Engineer: The target is an immunity protein 40 domain-containing protein from Chitinophaga.

Target sequence: MKLVGFIKELDNYDWASPLCNELGEESNAEELVNNIISYLEKGKLILGWMGYFVDLRTQDPIAPHAFLTDGVWVWPSYYLYYLKMYPQYKLDNSFINYLREKNFVIGEILNEDAILNEFIEKLKN

Starting nanobody, numbered sequentially: QVQLVESGGGLVQPGGSLRLSCVASGFSSSNVVDNWFRQAPGKEREFVAGVTSWGGWTYYADSVKGRFTVSRDDAKNTVYLQMNSLKPEDTGVYYCKRLRLGTGLSLWGQGTQVTVSS

A model of the two together, with the target as the first chain:
Amino acid sequence: MKLVGFIKELDNYDWASPLCNELGEESNAEELVNNIISYLEKGKLILGWMGYFVDLRTQDPIAPHAFLTDGVWVWPSYYLYYLKMYPQYKLDNSFINYLREKNFVIGEILNEDAILNEFIEKLKN
Amino acid sequence: QVQLVESGGGLVQPGGSLRLSCVASGFSSSNVVDNWFRQAPGKEREFVAGVTSWGGWTYYADSVKGRFTVSRDDAKNTVYLQMNSLKPEDTGVYYCKRLRLGTGLSLWGQGTQVTVSS
Repeated sequence: MKLVGFIKELDNYDWASPLCNELGEESNAEELVNNIISYLEKGKLILGWMGYFVDLRTQDPIAPHAFLTDGVWVWPSYYLYYLKMYPQYKLDNSFINYLREKNFVIGEILNEDAILNEFIEKLKN
Repeated sequence: QVQLVESGGGLVQPGGSLRLSCVASGFSSSNVVDNWFRQAPGKEREFVAGVTSWGGWTYYADSVKGRFTVSRDDAKNTVYLQMNSLKPEDTGVYYCKRLRLGTGLSLWGQGTQVTVSS
């Protein structure tokens, strides 16, 4: 499984990047962002805890403490929020190329238990 | 006019229930985060419960989890807070806040008073 949209200040994982490293100088095309968000909101919830995530600049609560998948990638619940609220949020080229090959259509998810187990093992690092 | 209007507050005994409503007008219900906050006299405004427009995902402050339920009705552009097993410490003015994604615009309602007294 592959990972996208993690922000170090929110999840505190060693493999995640700080928000400031995830912001570029160029704004993303609105249509592309909308297509990505439409795909991500159809993801399947695989893991959740008590609590919530915030906007790092305002401290507003913005998403439950949860993670989603499409059977190949895993993303945190707050990824959709940050993509929309921060137009200069850097896009992961591997993920975008993957979405384009699928025409932004999420398929049937049959391997959620395997993805969850792999993700839990990743979180231990 | 763009506004949020809370209603449903009142006086209730400990252990009682109330349902608050937050009706939005002039403000789209898509691509938003809706949060409930409360403020007791002499205290800072504190988060209570929230819900996202995508997926209808909910999240709660520890002090209300299991007792309060937040929900949305998109057709009525309304957010609800069902409050059960109310305690005196739940007393305060309850506000809704809506944050619009994309623009970053946010709006507060004017609040509705909830009083829980024996």

All structures and outcomes here are computed predictions, not experimental measurements.

With the starting design as the template, how would you classify the effect of T58F/K97N/L99F on binding? Lys97 forms a salt bridge with target Asp60, Thr58 grazes target Pro64, and Leu99 brushes target Asp60, Ile62 and Tyr81.

Analyst: Sharply decreased, by prediction, with no reliable binding pose. Asparagine lacks the charge for that salt bridge, though the two bulky phenylalanines could also be responsible.

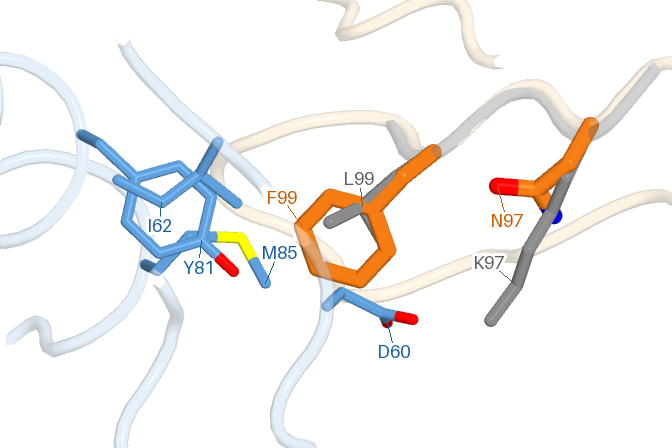
L99F/K97N overlaid on the template's pose, with old side chains gray, new ones orange, and target Asp60, Ile62 and Tyr81 blue. In every panel, a dashed line is a polar contact in that particular model; the description keeps to bonds found in a majority of the models.

Engineer: K97R/L99Y, at two of the same positions: good idea or bad?

Analyst: Bad; predicted binding drops. Arg97 keeps the salt bridge, and Tyr99 lies against target Ile62, Tyr81 and Met85, so the contacts don't explain the loss.

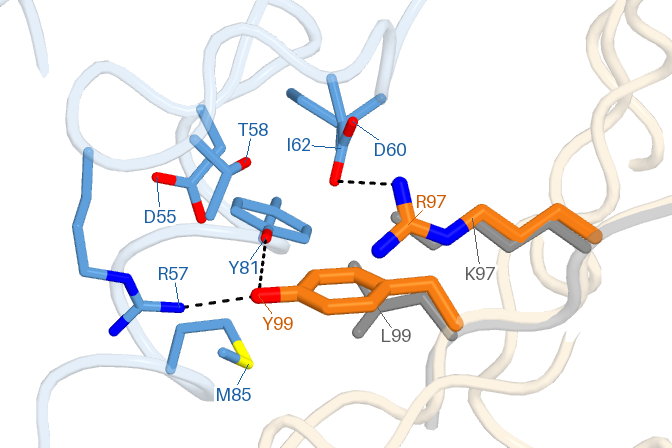
K97R/L99Y beside target Asp60, Ile62, Tyr81 and Met85.

Engineer: Tyr59 in CDR2 covers target Tyr52 and Pro61 through Pro64, while Leu101 in CDR3 rests on target Tyr81, Lys84 and Met85. Would binding suffer with Y59H/L101M?

Analyst: Yes, predicted binding suffers badly, and no trustworthy pose emerges. Smaller, more polar histidine may cover that hydrophobic stretch poorly, and flexible methionine may fit less snugly than leucine.

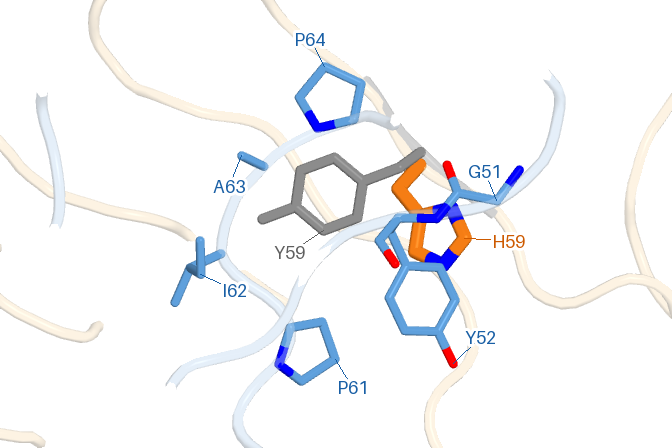
Y59H on the template's pose, with target Tyr52 and Pro61 through Pro64.

Engineer: How would you classify G55A/G102L? Gly55 in CDR2 has no consistent contact, and Gly102 in CDR3 just reaches target Lys84 and Met85.

Analyst: Predicted binding increases, making this the template. Ala55 meets target Glu41, Leu102 lies against target Lys84, and binder Asn31 gains a hydrogen bond to that lysine. Replacing glycines probably fills unused space and may steady the loops, though either substitution could account for the gain.

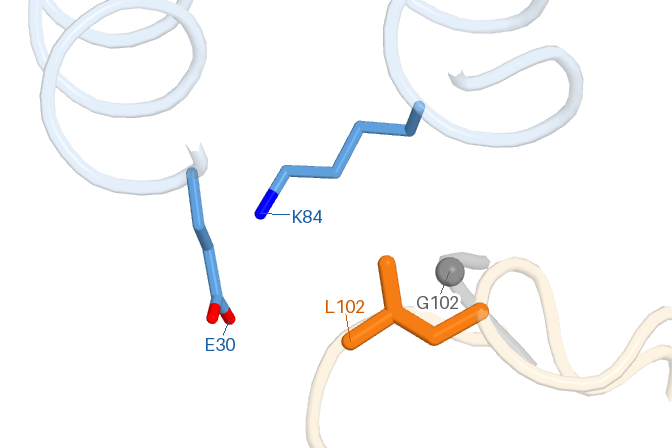
G102L with target Glu30 and Lys84.

Engineer: Is A55T/L99P/L102R a good idea? Ala55 and Leu102 have those new contacts, and Leu99 now sits against target Asp60.

Analyst: A bad one; predicted affinity falls steeply. Pro99 still meets Asp60, but Thr55 and Arg102 only skim the target, and binder Leu101 loses target Tyr81 and Lys84. Proline may distort CDR3, and arginine brings a positive charge close to Lys84.

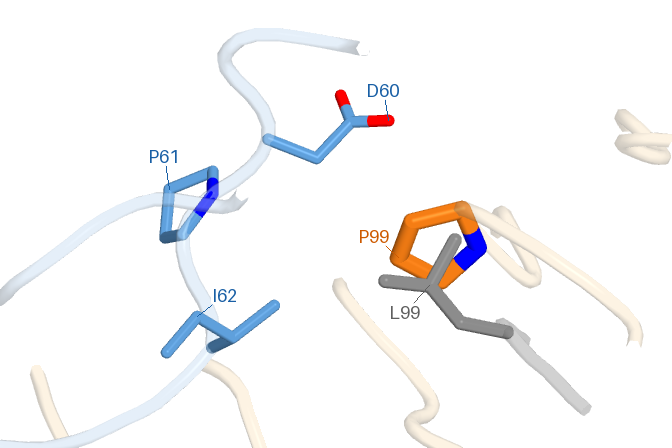
L99P with target Asp60, Pro61 and Ile62.

Engineer: Would W54H/W57F/L102W hurt binding? Trp54 contacts target Leu80 and Tyr81, Trp57 contacts target Pro64, Leu68, Ser77 and Leu80, and Leu102 contacts target Lys84.

Analyst: No, predicted binding improves, and this becomes the template. His54 and Phe57 keep those contacts with smaller rings. Trp102 spreads across target Glu30, Val33, Lys84 and Pro87, and its backbone hydrogen-bonds to the backbone of Lys84. The binder's own Val33 also regains contact with target Ile62. Tryptophan's broad face plausibly helps, but its contribution isn't isolated.

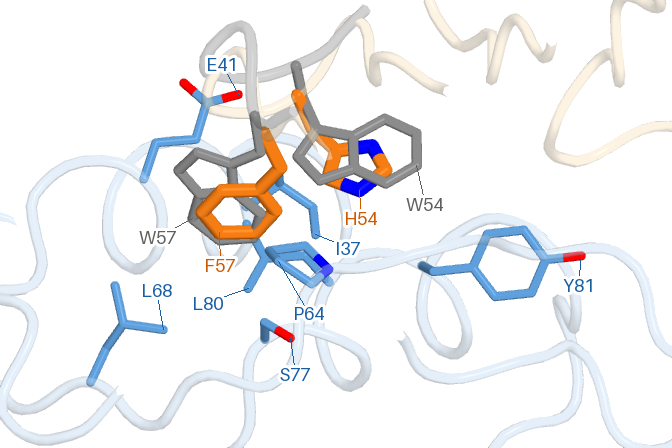
W54H/W57F with target Pro64, Leu68, Ser77, Leu80 and Tyr81.

Engineer: Asn35 in CDR1 and Tyr59 both hydrogen-bond to the backbone of target Pro61 here. What is the effect of N35M/Y59W?

Analyst: A large predicted decrease, without a dependable pose. Methionine cannot donate that bond, and tryptophan lacks tyrosine's hydroxyl and may be too bulky for the site.

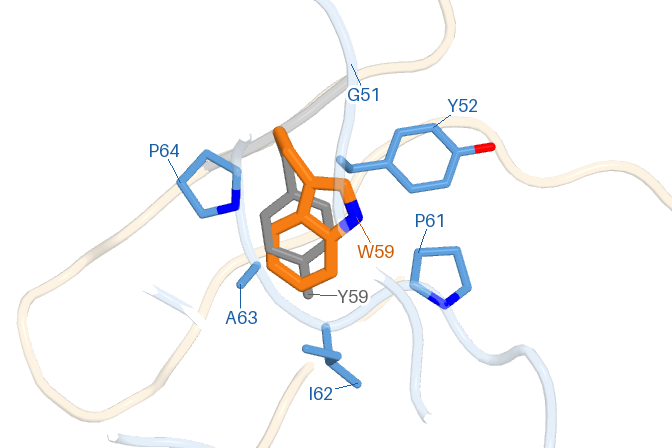
Y59W on the template's pose, with target Tyr52 and Pro61 through Pro64.

Engineer: Asn31 hydrogen-bonds to target Lys84, Leu101 contacts target Tyr81 and Lys84, and Gly104 brushes target Met85. N31I/L101V/G104P: good or bad?

Analyst: Bad; modelled binding drops heavily and the pose is uncertain. Valine may be too short to replace leucine, proline may constrain CDR3 awkwardly, and isoleucine gives up the hydrogen bond. Their effects can't be separated.

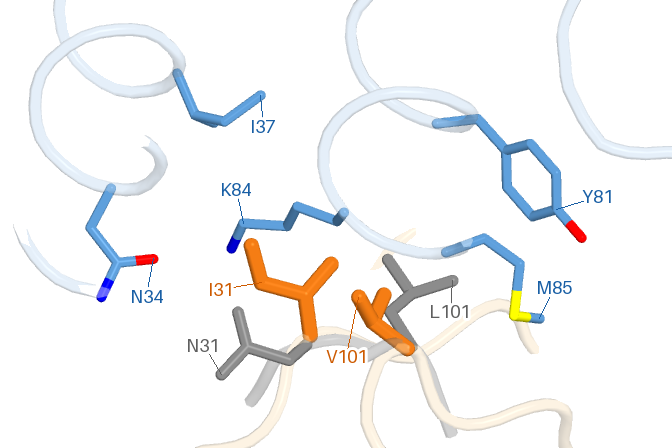
N31I/L101V on the template's pose, with target Asn34, Ile37, Tyr81 and Lys84.

Engineer: Leu99 touches target Asp60, and Trp102 spans the patch around target Val33 and Lys84. If L99H/W102K were made, would binding suffer?

Analyst: Yes, severely in the prediction, with no convincing pose. Lysine removes the broad ring and, like the earlier arginine, puts a positive charge near Lys84. Both variants also replace Leu99, however.

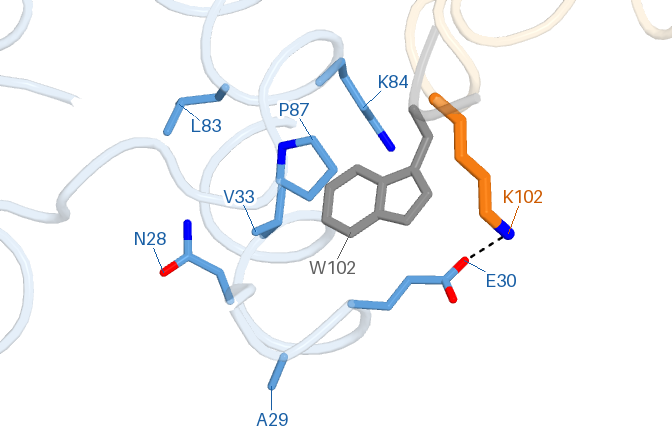
W102K with target Glu30, Val33, Lys84 and Pro87.

Engineer: How does Y59T/K97F classify? Tyr59 covers the stretch around target Pro61, and Lys97 pairs with target Asp60.

Analyst: Predicted binding is greatly decreased, and the nanobody has no clear placement. Threonine offers far less surface, while phenylalanine leaves the aspartate without its charged partner. Either could undermine this part of the interface.

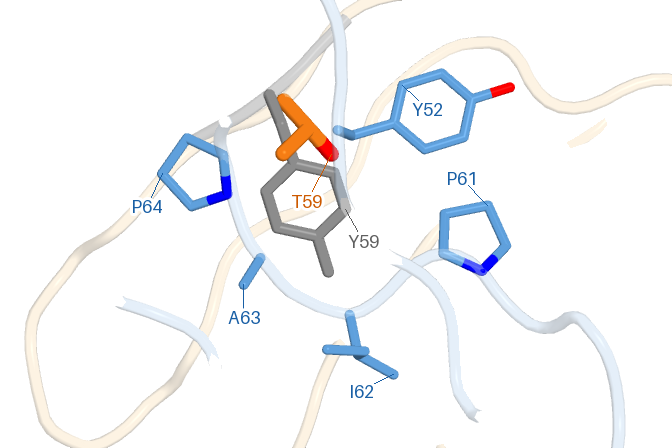
Y59T on the template's pose, with target Tyr52 and Pro61 through Pro64.

Engineer: What about N31F/H54Y, good idea or bad? Asn31 hydrogen-bonds to target Lys84, and His54 rests on target Leu80 and Tyr81.

Analyst: Good; predicted affinity rises, and this is the new template. Phe31 lies against target Asn34, Ile37 and Lys84, while Tyr54 keeps only Leu80. Binder Phe57 loses Leu80, and Tyr59 loses its hydrogen bond. The wider nonpolar contact at 31 may outweigh these losses, although Tyr54 could contribute too. The hydrogen bond from Asn31 appears dispensable.

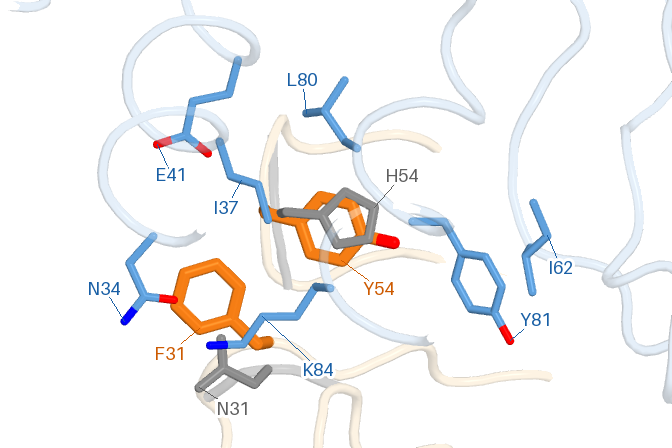
N31F/H54Y with target Asn34, Ile37, Leu80, Tyr81 and Lys84.

Engineer: Phe57 contacts target Pro64, Leu68 and Ser77, and Arg100 grazes target Met85. Does binding suffer with F57S/R100K?

Analyst: Yes, the predicted loss is large. Ser57 reaches only Pro64, and binder Val33 loses target Ile62, while Lys100 grazes Met85 as before. The likelier cause is that serine leaves a mostly hydrophobic patch uncovered.

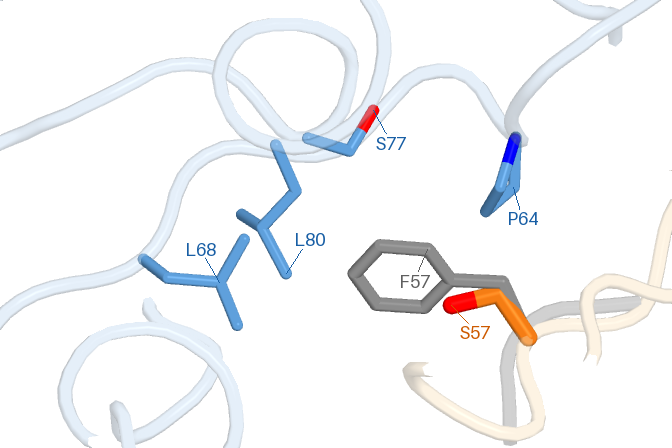
F57S with target Pro64, Leu68, Ser77 and Leu80.

Engineer: Classify F57D/L101I. Phe57 sits on that patch, and Leu101 on target Tyr81, Lys84 and Met85.

Analyst: Strongly decreased in the model, with no credible pose. Burying aspartate beside proline and leucine is probably costly. Isoleucine preserves hydrophobicity but branches closer to the backbone, which may alter the fit.

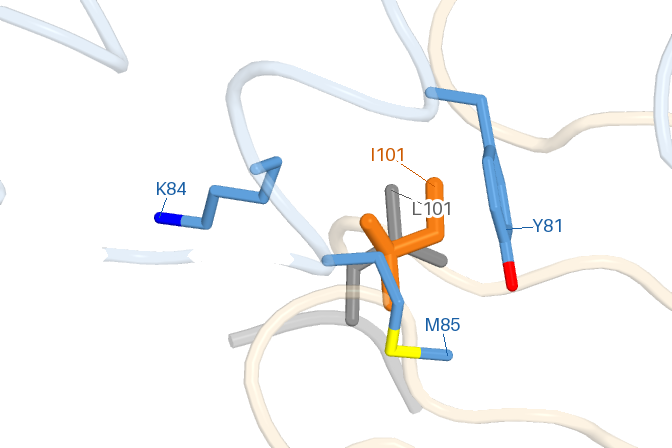
L101I on the template's pose, with target Tyr81, Lys84 and Met85.

Engineer: Is N35M/L101M a good idea? Asn35 bonds to the backbone of target Pro61, and Leu101 has the same three partners.

Analyst: No, expected binding falls a long way, and the pose is unresolved. Both substitutions appeared in earlier poor variants, never alone. The missing hydrogen bond and a changed shape at 101 are each plausible causes.

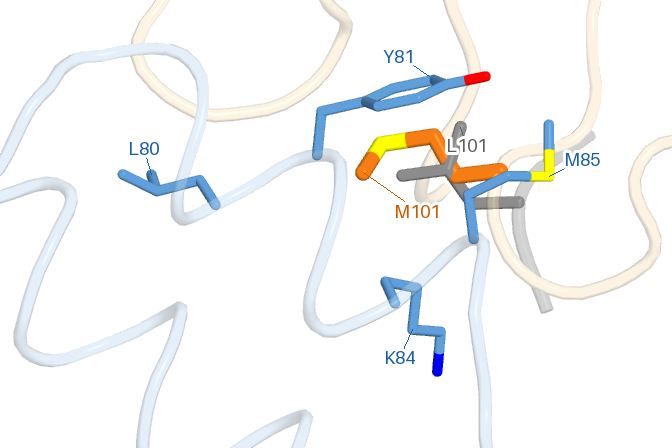
L101M on the template's pose, with target Leu80, Tyr81, Lys84 and Met85.

Engineer: Would Y59P/R100H harm binding? Tyr59 still covers target Tyr52 and Pro61 through Pro64, and Arg100 only brushes target Met85.

Analyst: Yes, predicted binding is much weaker, with no settled pose. Proline removes the aromatic ring and may disrupt the binder's strand. Arg100 contributes little contact, so position 59 is the stronger suspect.

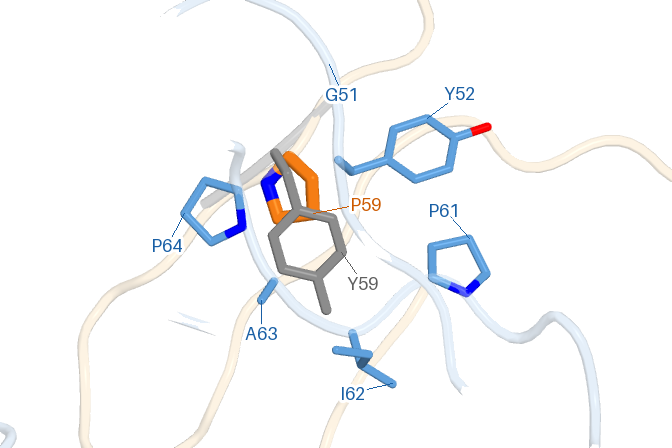
Y59P on the template's pose, with target Tyr52 and Pro61 through Pro64.

Engineer: Tyr54 rests on target Leu80, Ala55 touches target Glu41 and hydrogen-bonds to it through its own backbone, and Thr58 grazes target Pro64. How would you classify Y54S/A55K/T58P?

Analyst: Markedly decreased, by prediction. Ser54 hydrogen-bonds to Glu41 but leaves Leu80, Lys55 only skims target Glu41 and Lys42, and Pro58 still grazes Pro64. Binder Leu99 shifts from target Asp60 to Tyr81 and Met85, and Leu101 loses Met85. The new hydrogen bond apparently cannot make up for the lost ring and the loosened contact at 55.

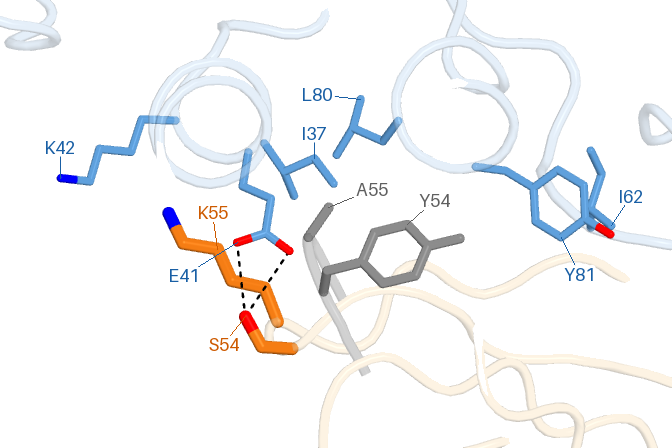
Y54S/A55K with target Glu41, Lys42, Leu80 and Tyr81.

Engineer: Which design is best overall?

Analyst: The template carrying N31F/W54Y/G55A/W57F/G102W relative to the start. It is predicted to bind far better than the starting design, with a confidently modelled interface.

Its sequence: QVQLVESGGGLVQPGGSLRLSCVASGFSSSFVVDNWFRQAPGKEREFVAGVTSYAGFTYYADSVKGRFTVSRDDAKNTVYLQMNSLKPEDTGVYYCKRLRLWTGLSLWGQGTQVTVSS

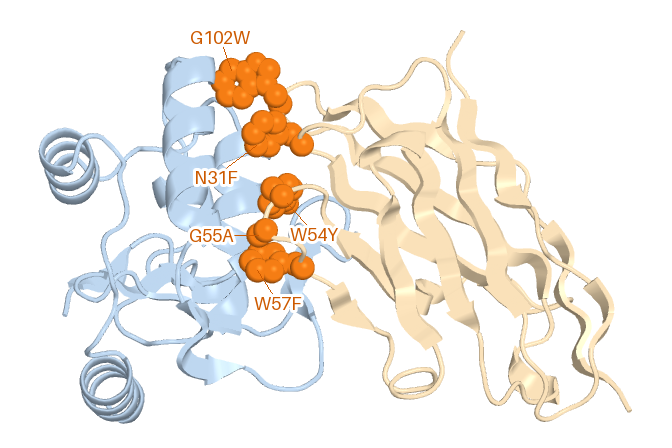
The final complex, with the target pale blue, the binder pale orange, and side chains that differ from the start as orange spheres.

Engineer: What does this target want from a binder?

Analyst: The predictions favor aromatic and nonpolar coverage around a few polar anchors, although substitutions always came in groups, so individual preferences are inferences.

At the target's Asp60 to Pro64 stretch, they favor Lys97 for the salt bridge, Asn35 for the backbone hydrogen bond, and Tyr59 for broad contact, supported by binder Val33, Phe47 and Leu99. Beside it, position 57 suits an aromatic ring over target Pro64 and Leu68.

On the target's helices, they favor Phe31 against Ile37, a ring at 54 against Leu80, and small Ala55 beside Glu41. Leu101 fits against target Tyr81, Lys84 and Met85, and Trp102 extends the interface to target Glu30, Val33 and Pro87.

They disfavor small polar or acidic replacements for the rings at 54 and 57, positive charge at 102, and prolines at 58, 59, 99 or 104. Every variant replacing Asn35, Tyr59, Lys97, Leu99 or Leu101 is predicted to bind worse, even when the replacement is chemically similar.